Biochemist: What is the target, and where does the binder sit?

Structural biologist: It is the sulfur carrier subunit of molybdopterin synthase, from Pseudomonadota. A nanobody is modelled against an alanine-rich helix and its neighboring segments. All structures and outcomes here, whether gains, losses or no change, are computational predictions rather than measurements.

Biochemist: The target sequence is: MLSLVYFAWVREAIGRDEERIERPAPGTTVAALIAALAARGGAYAEAFGQPDKLRAALDQRFVPLDSPIGEARELAIFPPVTGG

The starting nanobody is: QVQLQESGGGLVQPGGSLRLSCAASGFTSNTYAESWVRQAPGEGREWVSSIETKYGITFYAKSVKGRFTIARDNVKNTLYLLMDSLKSDDTAVYYCAKLTLIRGRFSFSWGQGTQVTVSS

Numbering is sequential along each chain, with no antibody scheme. Each candidate adds one mutation to the template, the best nanobody so far. What happens with Tyr32 to Arg in CDR1?

Structural biologist: It ranks better and becomes the template. Tyrosine rests against target Ala35, which arginine only grazes, while binder Phe106 gains contact with target Phe48. The benefit may therefore be indirect.

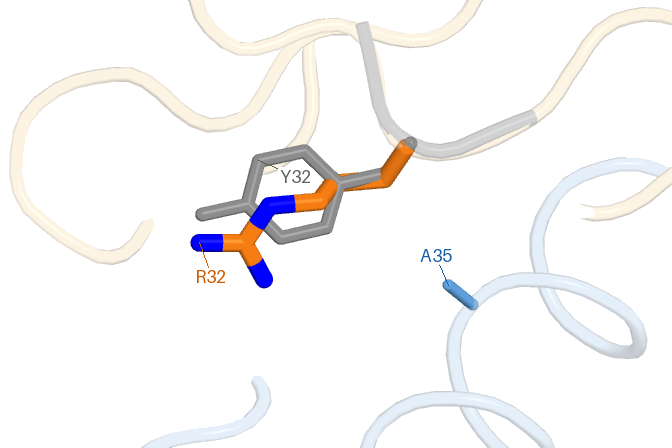
Tyr32 to Arg beside target Ala35, with the old side chain gray, the new one orange and target residues blue. In every panel, a dashed line is a polar contact in that particular model; the text follows the consensus of the predictions, so the two can differ.

Biochemist: And Ser50 to Glu in CDR2?

Structural biologist: That ranks far worse. Serine lightly touches target Ala36, Ala39 and Arg40, whereas the glutamate candidate has no reliable pose. A long, charged side chain probably cannot fit here.

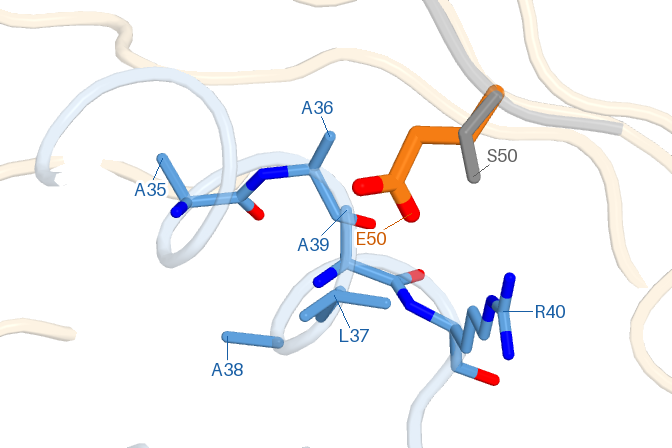
Ser50 to Glu, laid onto the template's pose, with target Ala35 through Arg40.

Biochemist: What about Arg105 to Thr in CDR3?

Structural biologist: It is predicted to be tolerated, ranking about level, so the template stays. Arginine lies against target Gln50, while threonine merely brushes that residue and target Gly49. This contact seems to contribute little.

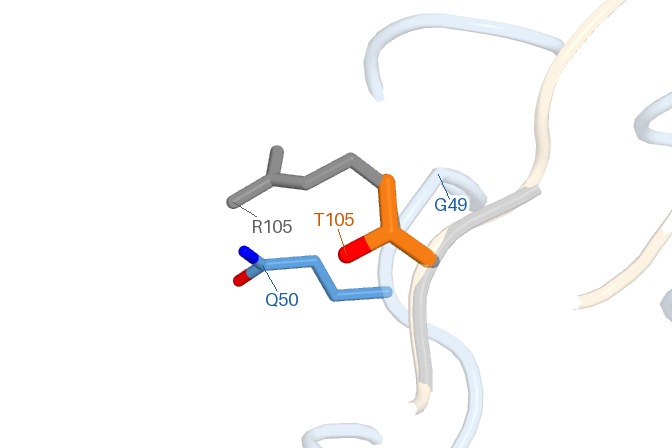
Arg105 to Thr with target Gly49 and Gln50.

Biochemist: How does Glu34 to Asp in CDR1 fare?

Structural biologist: It ranks far better and is carried forward. Neither residue steadily touches the target. However, binder Ser50 now meets target Ala39 and hydrogen-bonds to its backbone, and binder Glu52 reaches target Ala36. Binder Lys65 loses a salt bridge to target Glu22, and binder Phe108 leaves target Ala45. The shorter side chain may help its neighbors settle against the helix.

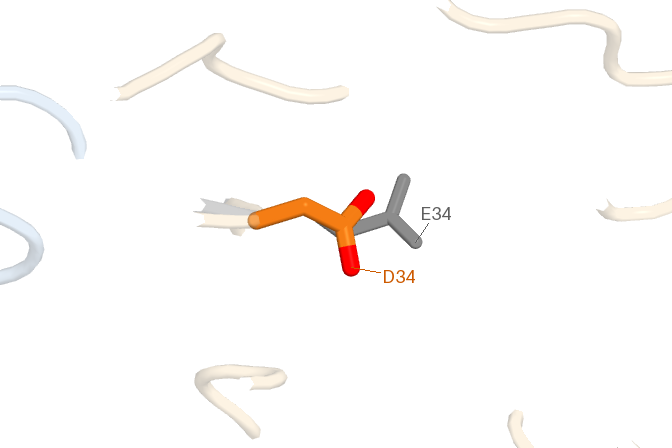
Glu34 to Asp, with no target residue close enough to draw.

Biochemist: What does Ser50 to Lys do?

Structural biologist: It is predicted to weaken binding greatly. The hydroxyl that bonds to target Ala39 is gone, and no dependable pose emerges. Since both charges fare badly here, size or charge burial is the likely problem.

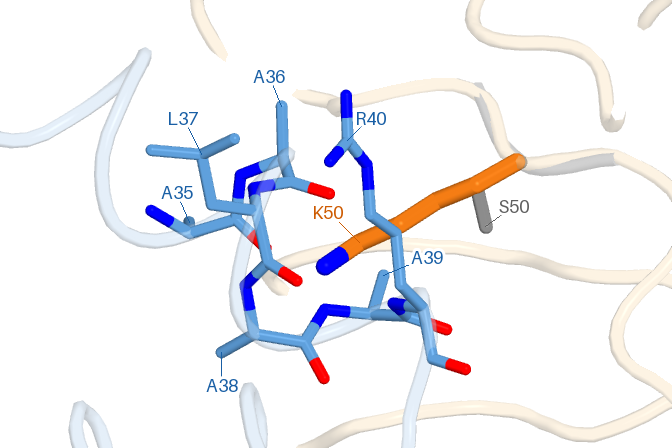
Ser50 to Lys, laid onto the template's pose, with target Ala35 through Arg40.

Biochemist: And Ile57 to Gln in CDR2?

Structural biologist: The calculation disfavors it. Isoleucine covers target Pro24, Thr28, Ala32, Leu33 and Ala36. Glutamine keeps only the proline contact and hydrogen-bonds to the backbone of target Ala25, while binder Ser50 loses target Ala39. The new bond and gains elsewhere apparently cannot replace that largely nonpolar packing.

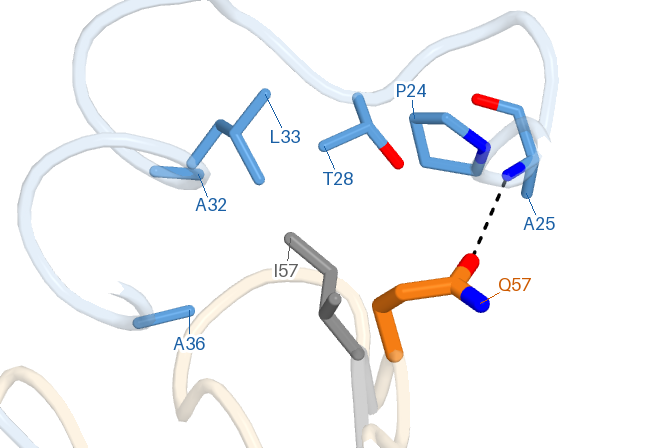
Ile57 to Gln with target Pro24, Ala25, Thr28, Ala32, Leu33 and Ala36.

Biochemist: What comes of Leu99 to Asp in CDR3?

Structural biologist: This candidate is predicted to bind much more weakly. Leucine sits against target Ala38 and Ala39; with aspartate, the nanobody cannot be placed confidently. Those methyl groups presumably offer a carboxylate nothing in exchange for shedding water.

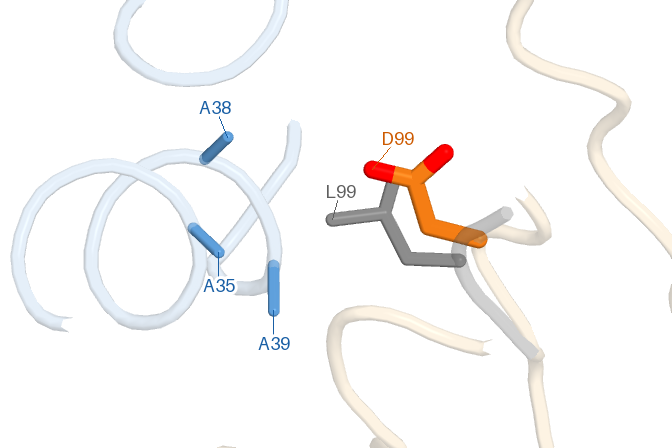
Leu99 to Asp, laid onto the template's pose, with target Ala35, Ala38 and Ala39.

Biochemist: How about Phe106 to Tyr in CDR3?

Structural biologist: The ranking is essentially unchanged, and phenylalanine stays. Both rings contact target Ala35, Ala38, Phe48, Gly49 and Pro51, and both residues form a backbone-to-backbone hydrogen bond with that glycine. The extra hydroxyl seems to fit without helping.

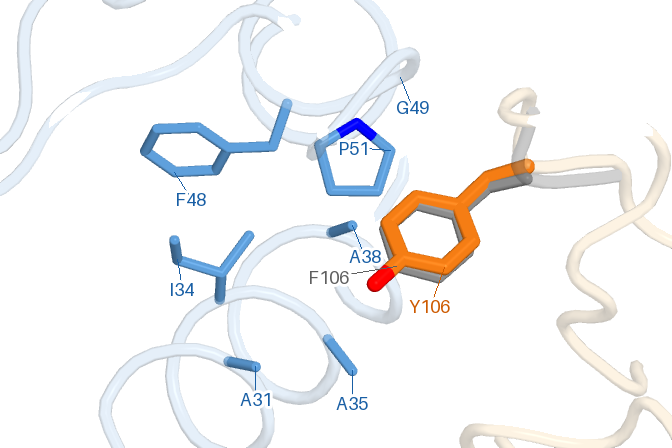
Phe106 to Tyr with target Ala35, Ala38, Phe48, Gly49 and Pro51.

Biochemist: And Ile57 to Leu?

Structural biologist: It ranks about the same, leaving the template unchanged. Leucine keeps target Pro24, Leu33 and Ala36 but gives up target Thr28 and Ala32. Alongside the glutamine result, this suggests that hydrophobicity matters more than exact branching.

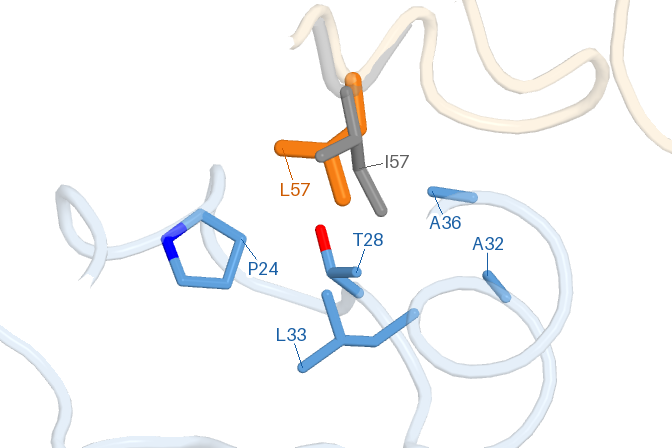
Ile57 to Leu with target Pro24, Thr28, Ala32, Leu33 and Ala36.

Biochemist: What is the effect of Phe108 to His in CDR3?

Structural biologist: It is predicted to weaken binding. Phenylalanine touches target Ala39 and Gly41, histidine only the alanine. Binder Ser50 also loses its hold on target Ala39, and binder Ile57 leaves target Ala32. A smaller, more polar ring may cover this end of the helix less well.

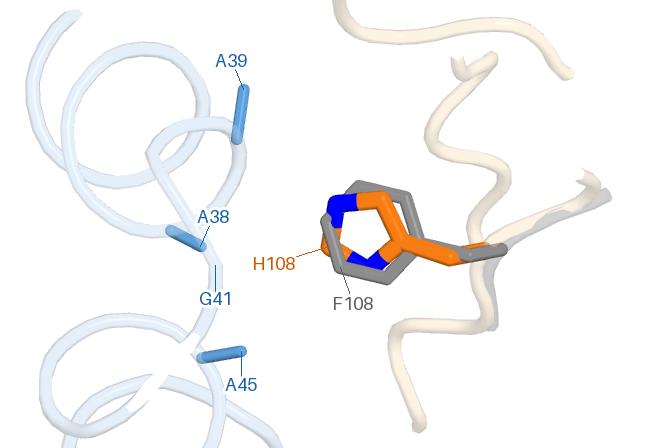
Phe108 to His with target Ala38, Ala39, Gly41 and Ala45.

Biochemist: What about Glu52 to Phe in CDR2?

Structural biologist: The calculation strongly disfavors it. Glutamate lies along target Ala32 and Ala36, while the phenylalanine candidate has no trustworthy pose. Even beside a nonpolar surface, a rigid ring may not fit where a flexible chain does.

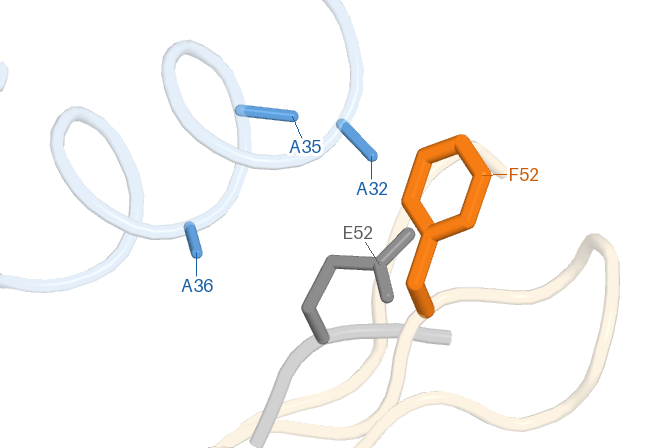
Glu52 to Phe with target Ala32, Ala35 and Ala36.

Biochemist: And Ser35 to Met in CDR1?

Structural biologist: It ranks far worse. Serine hydrogen-bonds to the backbone of target Ala39. Methionine touches that alanine without the bond, and binder Ser50 loses its bond there too. Added bulk seems a poor substitute for these polar contacts.

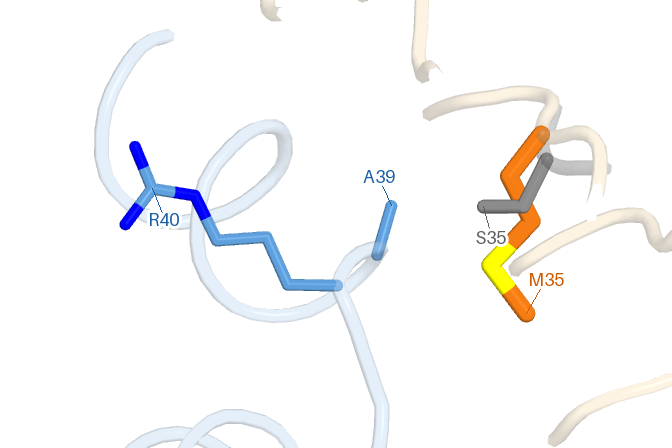
Ser35 to Met with target Ala39 and Arg40.

Biochemist: How does Ser35 to Asp compare with the template?

Structural biologist: It is predicted to be severely damaging, and no reliable pose results. Aspartate is short but normally cannot donate serine's hydrogen bond, and it probably brings negative charge near the carbonyl of target Ala39.

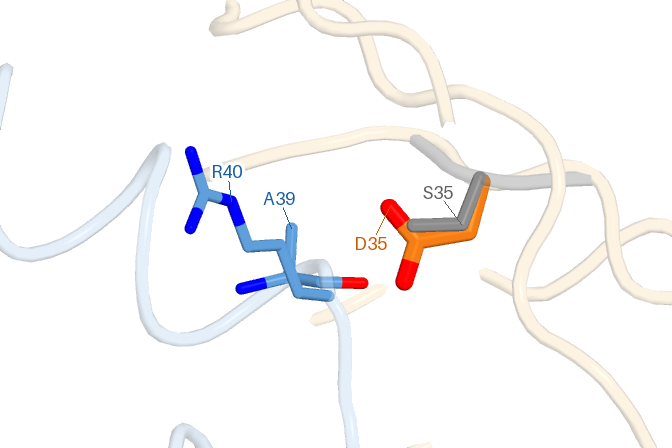
Ser35 to Asp, laid onto the template's pose, with target Ala39 and Arg40.

Biochemist: What happens with Gly104 to Asn in CDR3?

Structural biologist: The predicted effect is about neutral, so glycine remains. Glycine skims the target from Gly49 to Asp52. Asparagine contacts target Gln50 and Asp52, hydrogen-bonding to the latter's backbone. Costs in hydration or loop geometry may offset those additions.

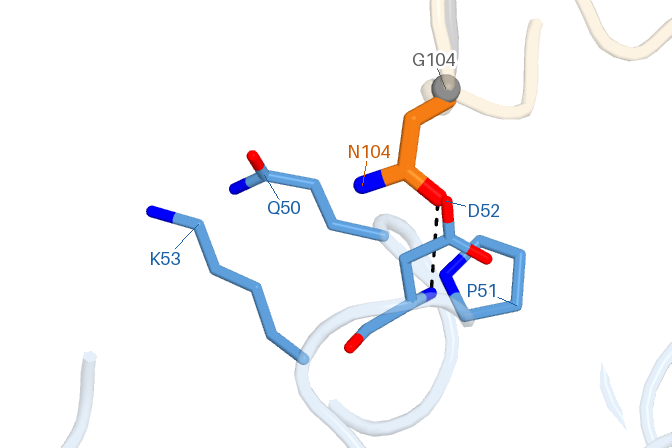
Gly104 to Asn with target Gln50, Pro51, Asp52 and Lys53.

Biochemist: And Ala33 to Ile in CDR1?

Structural biologist: Much weaker binding is predicted. Alanine scarcely reaches target Ala35 and Ala39. Isoleucine presses against the former, but binder Ser35 and Ser50 both lose their hydrogen bonds to the latter. The larger side chain may prop the surfaces apart.

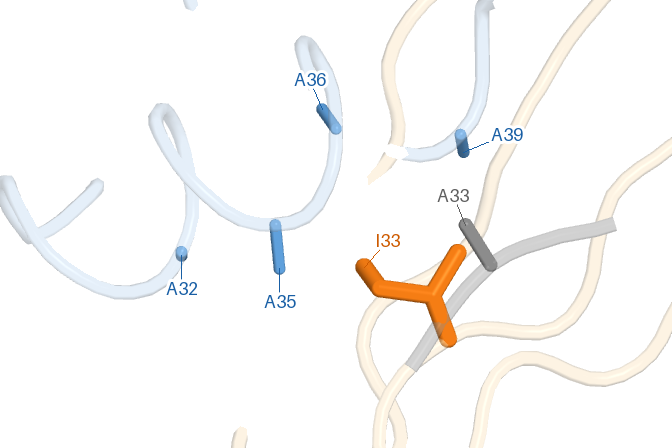
Ala33 to Ile with target Ala32, Ala35, Ala36 and Ala39.

Biochemist: What does Tyr55 to Gly in CDR2 do?

Structural biologist: That candidate ranks far worse. Tyrosine lies across target Gly27, Thr28 and Ala32 and hydrogen-bonds to the backbone of target Gly27. Its replacement only grazes target Ala25, so losing the ring probably removes an anchor on this loop.

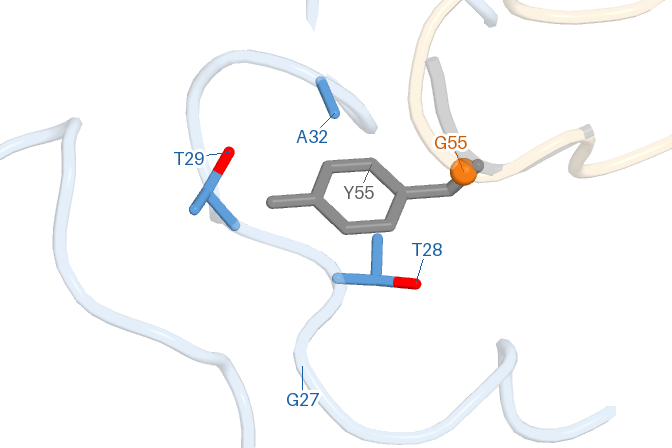
Tyr55 to Gly with target Gly27, Thr28, Thr29 and Ala32.

Biochemist: How about Thr58 to Ile in CDR2?

Structural biologist: It is predicted to strengthen binding and joins the template. Neither side chain makes a lasting target contact. Binder Tyr55 gains contact with target Thr29, but that also happens in candidates that do not improve, so the contacts leave this gain unexplained.

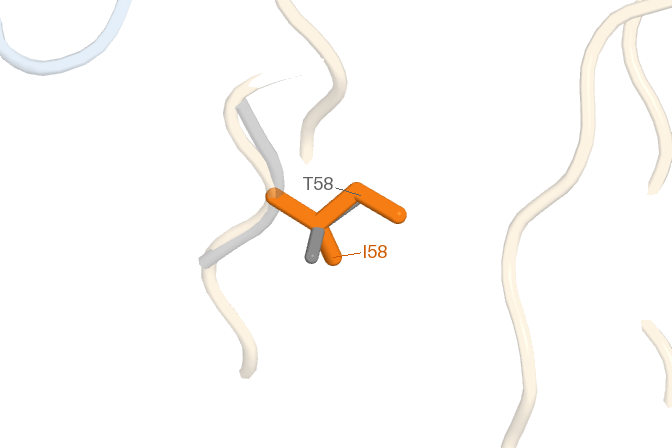
Thr58 to Ile, with no target residue close enough to draw.

Biochemist: And Phe106 to Trp?

Structural biologist: It ranks worse. Tryptophan retains contact with target Ala35, Ala38, Gly49 and Pro51, but trades packing against target Phe48 for a hydrogen bond to its backbone. The backbone bond with target Gly49 disappears, and binder Leu99 loses target Ala35. The larger ring may displace CDR3.

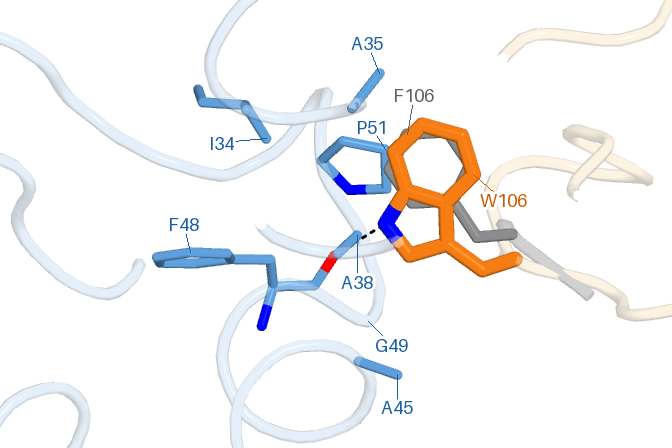
Phe106 to Trp with target Ala35, Ala38, Phe48, Gly49 and Pro51.

Biochemist: Which design is best overall?

Structural biologist: The one combining Tyr32 to Arg, Glu34 to Asp and Thr58 to Ile. It ranks far better than the start, with a confidently predicted interface.

Its sequence is: QVQLQESGGGLVQPGGSLRLSCAASGFTSNTRADSWVRQAPGEGREWVSSIETKYGIIFYAKSVKGRFTIARDNVKNTLYLLMDSLKSDDTAVYYCAKLTLIRGRFSFSWGQGTQVTVSS

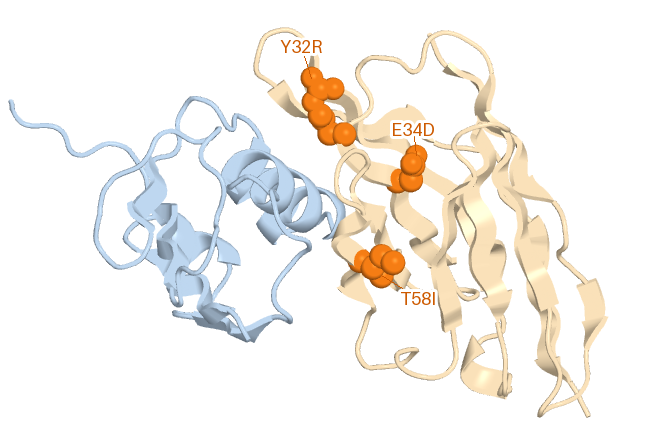
The final complex, with the target pale blue, the binder pale orange and side chains that differ from the start as orange spheres.

Biochemist: So what does this target want from a binder?

Structural biologist: The predictions favor small residues close to the helix. Binder Ser35 hydrogen-bonds to the backbone of target Ala39, binder Ser50 sits against that alanine, and binder Ala33 seems to leave them room.

Around them, the calculation favors hydrophobic coverage. On one side, isoleucine or leucine at binder position 57 meets target Leu33 and Ala36, while binder Tyr55 holds the loop at target Gly27. On the other, binder Leu99 and Phe108 cover the helix end, and phenylalanine or tyrosine at binder position 106 spans from the helix to target Pro51. Binder Trp47 and Phe59 also contact the target, though no candidate tests them. Positions with little direct contact matter too, as binder Arg32, Asp34 and Ile58 are all favored.

In the binder, the predictions argue against bulk at 33, long or charged side chains at 35 and 50, phenylalanine at 52, removing the ring at 55, polar replacements at 57, 99 and 108, and tryptophan at 106. They favor preserving a close fit to the helix over adding contacts that disturb it.